Scientist: The target is the lysine N-acyltransferase MbtK from Nocardioidaceae, and the binder is a 64-residue minibinder.

The target sequence is: MALTTPVLTIRDLAPSADIDLLCSWLQDDRARFWGMVEKPREEIEEIYTWLQEQPHLAAYIVEIDGDPVAMFQTWDPEVDELGTFYDRRPGDLGIHLFLADSPARKGQTKTVIDFFFETVIAKTGARRVVVEPDASNEASIVRLNDYGFKLGPVVQLPHKVAQYAFLDLS

The starting binder is: SLKEFLLKLADTTLKKDKLKAKFKELITKNDFEVEVNDKDIAYVYVVDDDGTDWVFTMDLKDLQ

Computed backbone of the complex, before any changes:
């Protein structure tokens, strides 16, 4: 019997090459909190192409044995409007995360998030990670809390009520 | 060489042909950096010629 450790990869999102993947994930009702379920393919590609052009934004794909299982995004609280709604600290870095409903990800959620932190976040010098899920997204909030995020203020943003949460890095 | 070692490791560790081919292309054409953690997992960092950052993990124990 041969037991092998899964191969993890993380790479930059490539909007044109990844457009079929993005549509399969974001045009599904399970991704409704990302707000793109009804957006056409061309608009999704334009959004992520625009994101790629912004020096303060980045998007990444994590794969397990070559199977895409998650997308992570980083945003800069000192530049982004989202950073104006809470008490920022030096070294804050914002993120968004999408975890695919993929057989390869089953039982691997912590592994995938740890990998993102070890590879991307660790290289940024960030001292604290910030998330702001929709306050009604109970599953995401529980997942973030279980990972170690501490719940912060509930804030009325222009398009949603957000539950800010923070993870101190050490 | 380190490159030759990684190419052999990829043949064992990377099960899908497309992933294996991409890894081999990346480390053949570009400079790369390797970090090994305390569980003998190699992290291979490489930037593709279009500027795309890649990180692969491979278990060094797969060659045992």
């Amino acid at each position: 019997m041969a037991l092998t450790t899964p191969v993890l990869t993380i790479r930059d999102l490539a909007p044109s090459a990844d457009i079929d993947l993005l549509c399969s994930w974001l045009q599904d009702d399970r991704a409704r909190f990302w707000g793109m379920v009804e957006k056409p393919r061309e608009e999704i590609e334009e959004i992520y192409t625009w994101l790629q052009e912004q020096p303060h934004l980045a998007a990444y794909i994590v794969e397990i044995d070559g199977d895409p299982v998650a997308m992570f995004q980083t945003w800069d609280p000192e530049v982004d409007e989202l950073g104006t709604f809470y008490d920022r600290r030096p070294g804050d870095l914002g993120i968004h995360l999408f975890l695919a409903d993929s057989p390869a990800r089953k039982g691997q959620t912590k592994t995938v998030i740890d990998f993102f932190f070890e590879t991307v976040i660790a290289k940024t010098g960030a001292r604290r990670v910030v998330v702001e899920p929709d306050a009604s997204n109970e599953a995401s909030i529980v997942r973030l809390n279980d990972y170690g995020f501490k719940l912060g203020p509930v804030v009325q943003l222009p398009h949603k009520v957000a539950q800010y949460a923070f993870l101190d890095l050490s | 060489s380190l490159k030759e070692f990684l190419l052999k490791l990829a043949d064992t560790t990377l099960k899908k042909d497309k992933l294996k081919a991409k890894f081999k292309e990346l480390i053949t054409k570009n400079d790369f950096e390797v970090e090994v953690n305390d569980k003998d997992i190699a992290y291979v960092y490489v930037v593709d010629d279009d500027g795309t950052d890649w990180v692969f993990t491979m278990d060094l124990k797969d060659l045992q």

Where on the target does it sit?

Colleague: Along a strand near the target's N-terminus, with neighbouring loops and a helix completing the site. The binder's third strand pairs with that strand through backbone hydrogen bonds. All the structures and binding outcomes here are computed, and none has been measured.

Scientist: The first candidate is W54E. The binder's Trp54, on the third strand, rests against the target's Arg11. Is that mutation a gain or a loss for binding?

Colleague: A large predicted loss. The model finds no reliable placement for the binder. Glutamate might seem a natural partner for arginine, but the broad indole ring probably offers Arg11 a surface that a small charged group cannot replace.

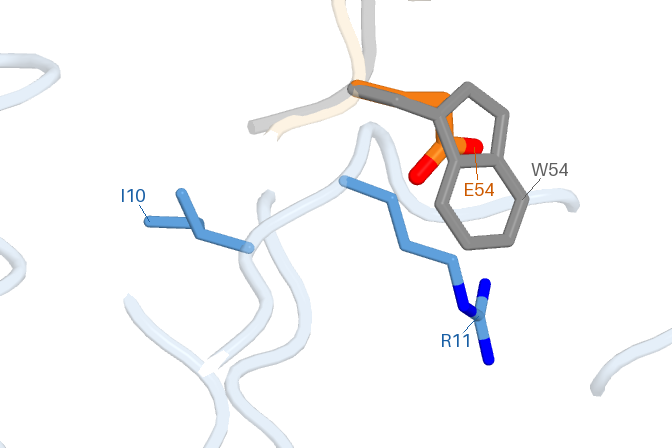
W54E is laid onto the parent's pose near target Ile10 and Arg11, with the old side chain gray, the new one orange and target residues blue. Here and below, any dashes link polar atoms that lie close in one sampled model; a bond that most other predictions lack is treated as absent in the text.

Scientist: On the binder's second strand, Tyr43 touches Phe115 and Thr119 of the target helix and hydrogen-bonds to its Glu118. Does Y43R bring stronger binding than the parent sequence?

Colleague: No, predicted binding weakens sharply, and no dependable pose emerges. Arginine could in principle pair with Glu118, but it likely fits the partly nonpolar helix surface much less well than the tyrosine ring.

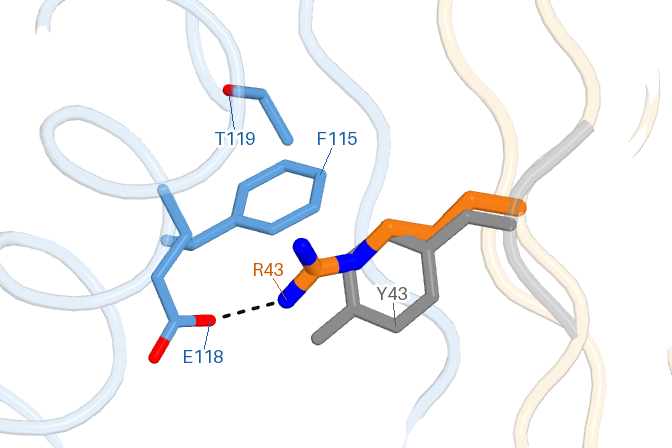
Y43R is shown with target Phe115, Glu118 and Thr119.

Scientist: Lys15, in a binder loop, hydrogen-bonds to the target's Thr4. Does the K15S candidate bind less or more avidly?

Colleague: Far less avidly, by prediction. Serine may be too short to reach Thr4, though with the complex left uncertain, that bond hardly explains so large a drop.

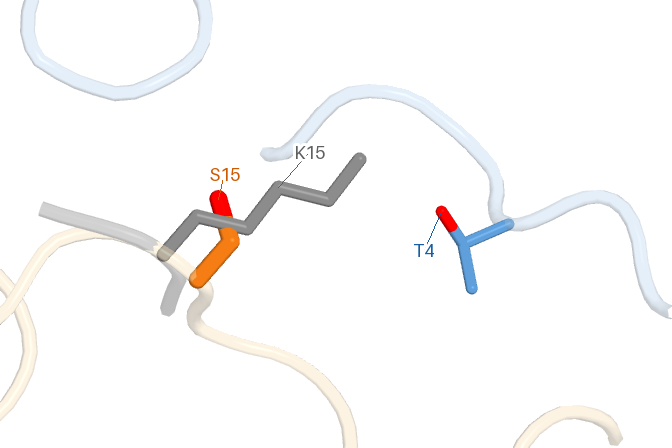
K15S is shown beside target Thr4.

Scientist: The binder's Asp59, on the third strand, lies against the target's Thr5 and hydrogen-bonds to it. Say we introduce D59H. Gain, loss, or no real change?

Colleague: A predicted loss, with no trustworthy pose to inspect. A compact carboxylate is a good acceptor for threonine, and the bulkier histidine ring may not reproduce that geometry.

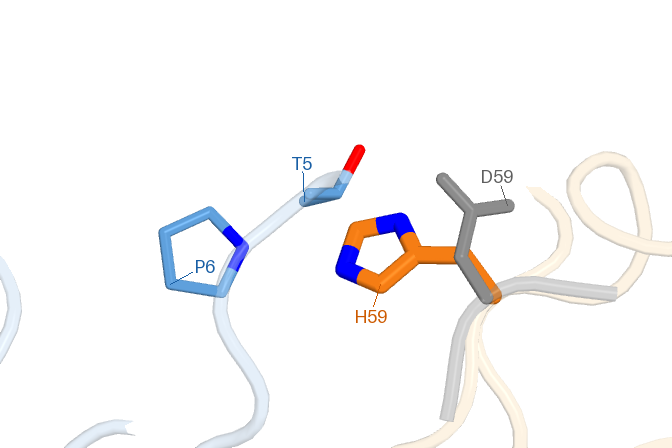
D59H is shown with target Thr5 and Pro6.

Scientist: Asp53, on the same binder strand, hydrogen-bonds through its backbone to the target's Asp12, which puts their negative charges close together. Does D53T leave affinity intact?

Colleague: Yes, computed affinity is about the same, so the parent sequence stays. Thr53 keeps the backbone bonds. Elsewhere, binder Trp54 gains contact with target Thr9, while binder Val55 loses target Thr119. Removing the like charge apparently isn't enough to help here.

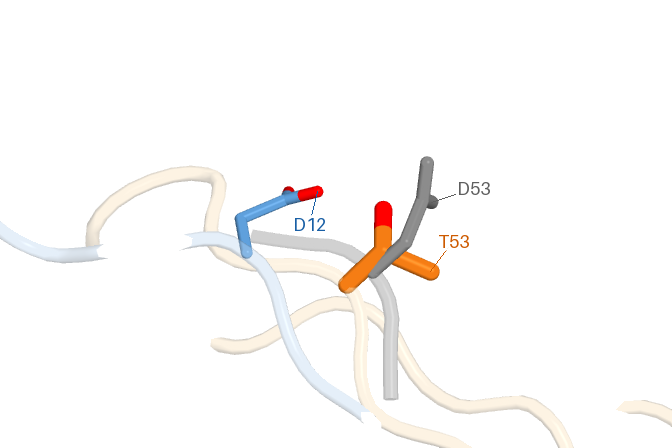
D53T is shown opposite target Asp12.

Scientist: The binder's loop residue Lys16 forms a salt bridge with the target's Asp67. In your view, is K16Y a gain or a loss?

Colleague: A loss, according to the model, which cannot place this candidate with any certainty. Tyrosine has no positive charge to offer Asp67, so the salt bridge probably helps hold these loops together.

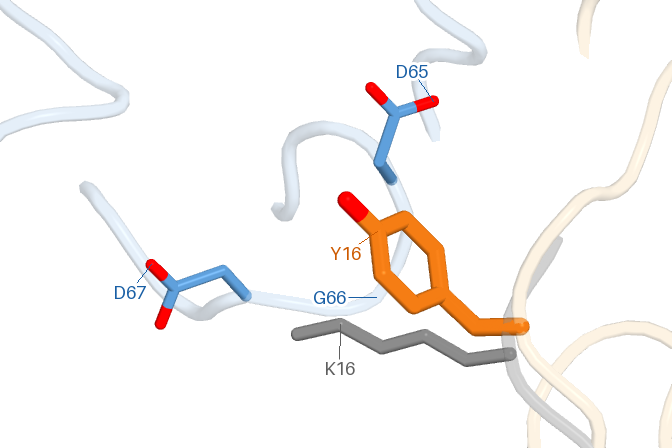
K16Y is shown with target Asp65, Gly66 and Asp67.

Scientist: Thr52, on the binder's third strand, touches the target's Asp12. Does T52R strengthen binding?

Colleague: Yes, stronger binding is predicted, and this becomes the parent sequence. Arg52 contacts both Asp12 and Ala14 of the target. Binder Leu19 also picks up target Val7, and binder Trp54 picks up target Thr9. A longer, positive side chain plausibly suits this acidic spot, although no salt bridge appears.

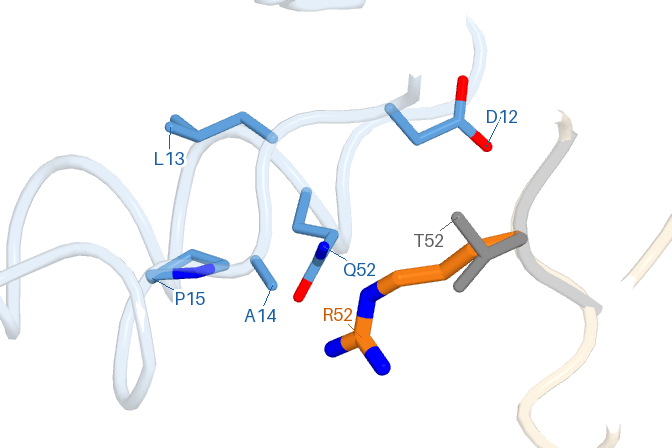
T52R is shown among target Asp12, Leu13, Ala14, Pro15 and Gln52.

Scientist: Back at binder Tyr43, with its contacts to target Phe115, Glu118 and Thr119, does Y43H bind less or more avidly than the new parent sequence?

Colleague: Much less avidly, the prediction says. The binder adopts a different pose, with His43 against the target's Val142 and Asp146. Since arginine also fares badly, the original site seems to favor tyrosine's particular combination of a large ring and a hydroxyl.

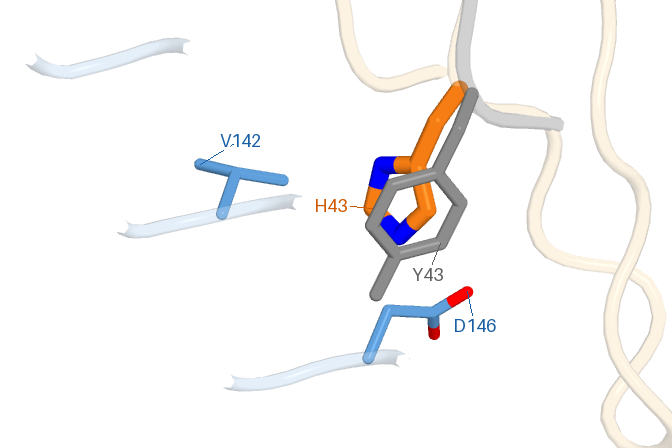
Y43H is shown with the old binder laid onto the new pose, near target Val142 and Asp146.

Scientist: Binder Asp53 still has its backbone bonded to target Asp12, with the like charges close. Say we put in D53K. Gain, loss, or no real change?

Colleague: A large predicted gain, so Lys53 joins Arg52 in the parent sequence. It keeps the backbone bonds, lies along Asp12 and forms a salt bridge with it, though binder Leu19 loses target Val7. Threonine also removes the repulsion without helping, albeit in an earlier parent, so lysine's added reach and contact may be what matters.

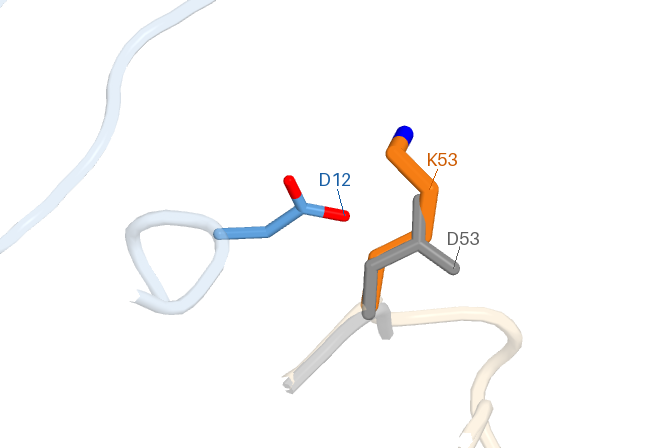
D53K is shown opposite target Asp12.

Scientist: Tyr45, on the binder's second strand, leans on Lys123 of the target helix. Does Y45M leave affinity intact?

Colleague: Yes, modelled affinity is essentially intact, and the mutation isn't carried forward. Met45 only grazes Lys123, and the salt bridges from binder Glu35 to target Lys123 and from binder Lys53 to target Asp12 disappear. That suggests neither this ring nor those bridges are essential.

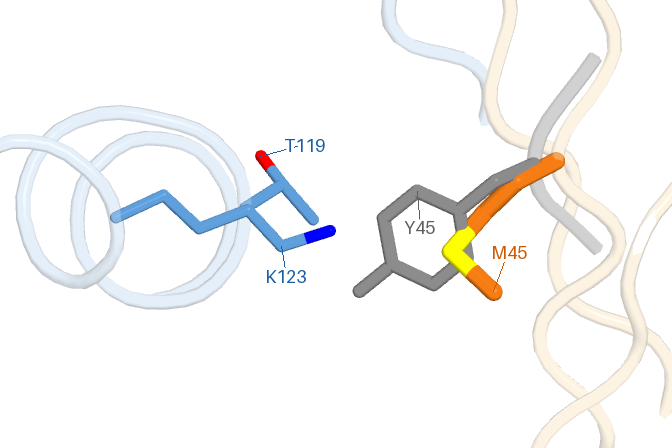
Y45M is shown with target Thr119 and Lys123.

Scientist: Met58, on the binder's third strand, has no consistent contact with the target. Is M58F a gain or a loss?

Colleague: A loss in predicted binding. Phe58 reaches target Val7, and binder Asp62 now touches target Thr5 and hydrogen-bonds to its backbone. However, binder Tyr43 comes away from target Phe115. The bulkier ring may shift the binder, adding contacts at the expense of a more valuable one.

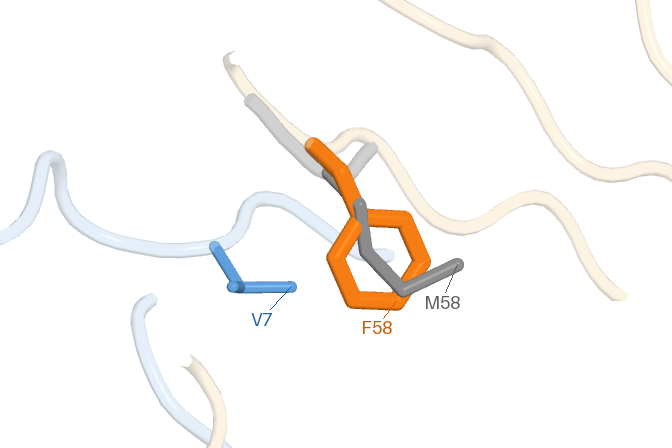
M58F is shown beside target Val7.

Scientist: Phe56, in the middle of that binder strand, covers the target's Thr9. Does F56Q give stronger binding than the parent sequence?

Colleague: No, binding is expected to weaken greatly, and the model settles on no convincing complex. Flexible, polar glutamine probably cannot supply the flat surface that phenylalanine presents to Thr9.

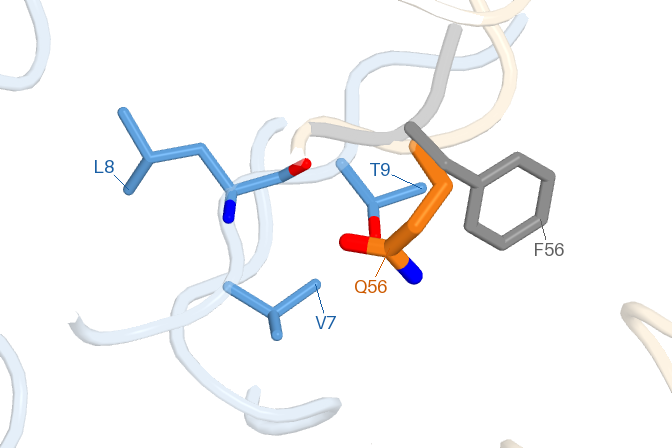
F56Q is laid onto the parent's pose near target Val7, Leu8 and Thr9.

Scientist: Leu14, in a binder loop, sits against the target's Val7. Does the L14I candidate bind less or more avidly?

Colleague: More avidly in the model, so Ile14 enters the parent sequence. It still touches Val7, and binder Leu19 regains its contact there. Isoleucine branches closer to the backbone, which may let both side chains fit around the valine.

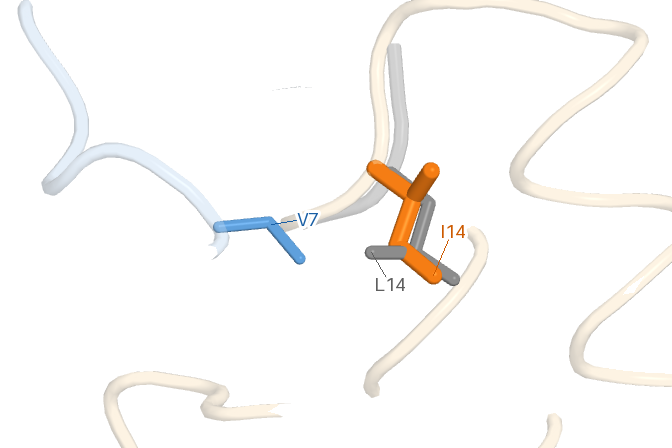
L14I is shown beside target Val7.

Scientist: Binder Lys53 has backbone bonds, side-chain contact and a salt bridge with target Asp12. Suppose we make K53H. Gain, loss, or no real change?

Colleague: No real change is predicted, and lysine stays. His53 keeps the backbone bonds and still lies against Asp12, with a hydrogen bond in place of the salt bridge. A full positive charge seems unnecessary here.

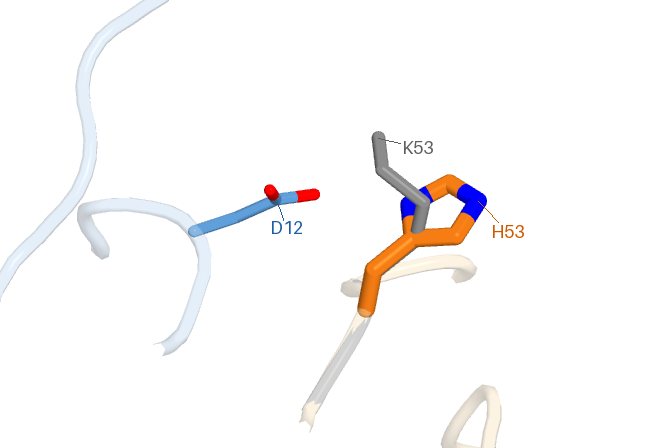
K53H is shown opposite target Asp12.

Scientist: The binder's Arg52 touches the target's Asp12 and Ala14. Does R52K preserve affinity?

Colleague: Yes, computed affinity is about level, and the parent sequence keeps arginine. Lys52 still touches Asp12 and trades the Ala14 contact for a hydrogen bond to the target's own Gln52. Either long, positive side chain appears to serve.

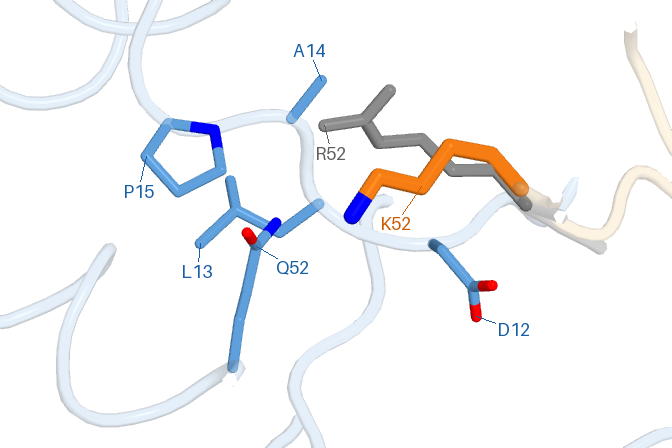
R52K is shown among target Asp12, Leu13, Ala14, Pro15 and Gln52.

Scientist: Returning to binder Lys53 and its salt bridge with target Asp12, is K53M a gain or a loss?

Colleague: Seemingly neither; the prediction is a wash, so lysine remains. Met53 retains the backbone bonds and reaches the target's Tyr60. Taking all the variants together, this position seems to favor a non-acidic side chain long enough to touch the target, whether charged or not.

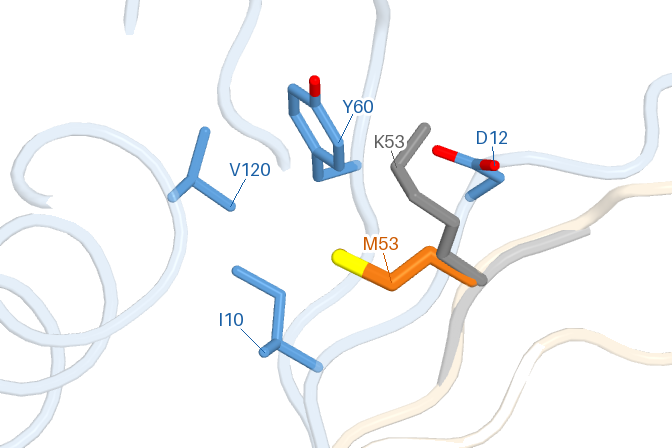
K53M is shown with target Ile10, Asp12, Tyr60 and Val120.

Scientist: Binder Phe56 still rests on target Thr9. Does F56A bring about stronger binding?

Colleague: No, predicted binding falls steeply, with no reliable pose. Alanine is nonpolar but tiny. Alongside the glutamine result, that suggests this position needs a large hydrophobic group, perhaps to support the binder's own fold as well as to cover Thr9.

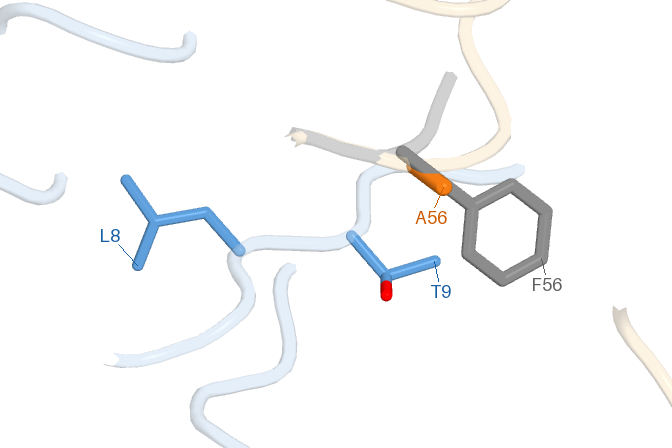
F56A is laid onto the parent's pose near target Leu8 and Thr9.

Scientist: Which candidate ranks highest overall?

Colleague: The one carrying L14I, T52R and D53K. Its predicted binding is far better than the starting binder's, and its interface is modelled with confidence.

Its sequence is: SLKEFLLKLADTTIKKDKLKAKFKELITKNDFEVEVNDKDIAYVYVVDDDGRKWVFTMDLKDLQ

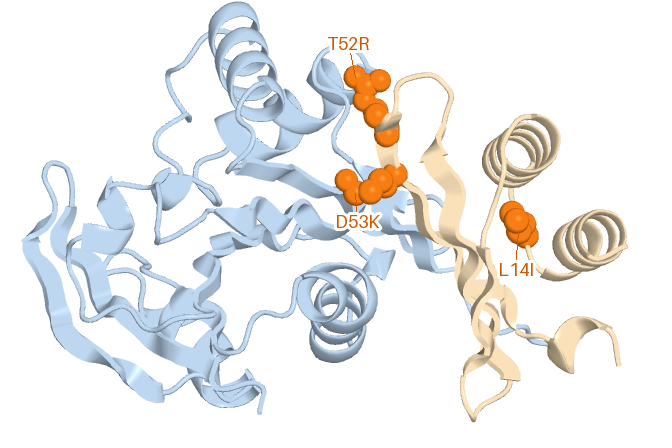
The whole final complex is shown with the target pale blue, the binder pale orange and the side chains changed by L14I, T52R and D53K as orange spheres.

Scientist: So what does this target want from a binder?

Colleague: The predictions favor a paired strand, with binder positions 53, 55 and 57 making backbone hydrogen bonds to target Asp12, Ile10 and Leu8. They also favor large aromatic side chains on the binder: Trp54 over target Thr9 and Arg11, Phe56 over target Thr9, and Tyr43 against the target helix at Phe115, Glu118 and Thr119.

Near target Asp12, they prefer arginine or lysine at binder position 52, and lysine, histidine or methionine at 53. Around the target's loops, they favor binder Ile14 and Leu19 against Val7, binder Lys16 opposite Asp67, and binder Asp59 beside Thr5. Binder Lys15 also looks worth keeping, although it shows no steady contact in the final complex. Binder position 45 accepts either tyrosine or methionine.

The predictions argue against swapping the rings at binder positions 43, 54 and 56 for smaller or more polar groups, leaving aspartate at 53, or putting phenylalanine at 58, where added contact comes with a looser fit against the target helix.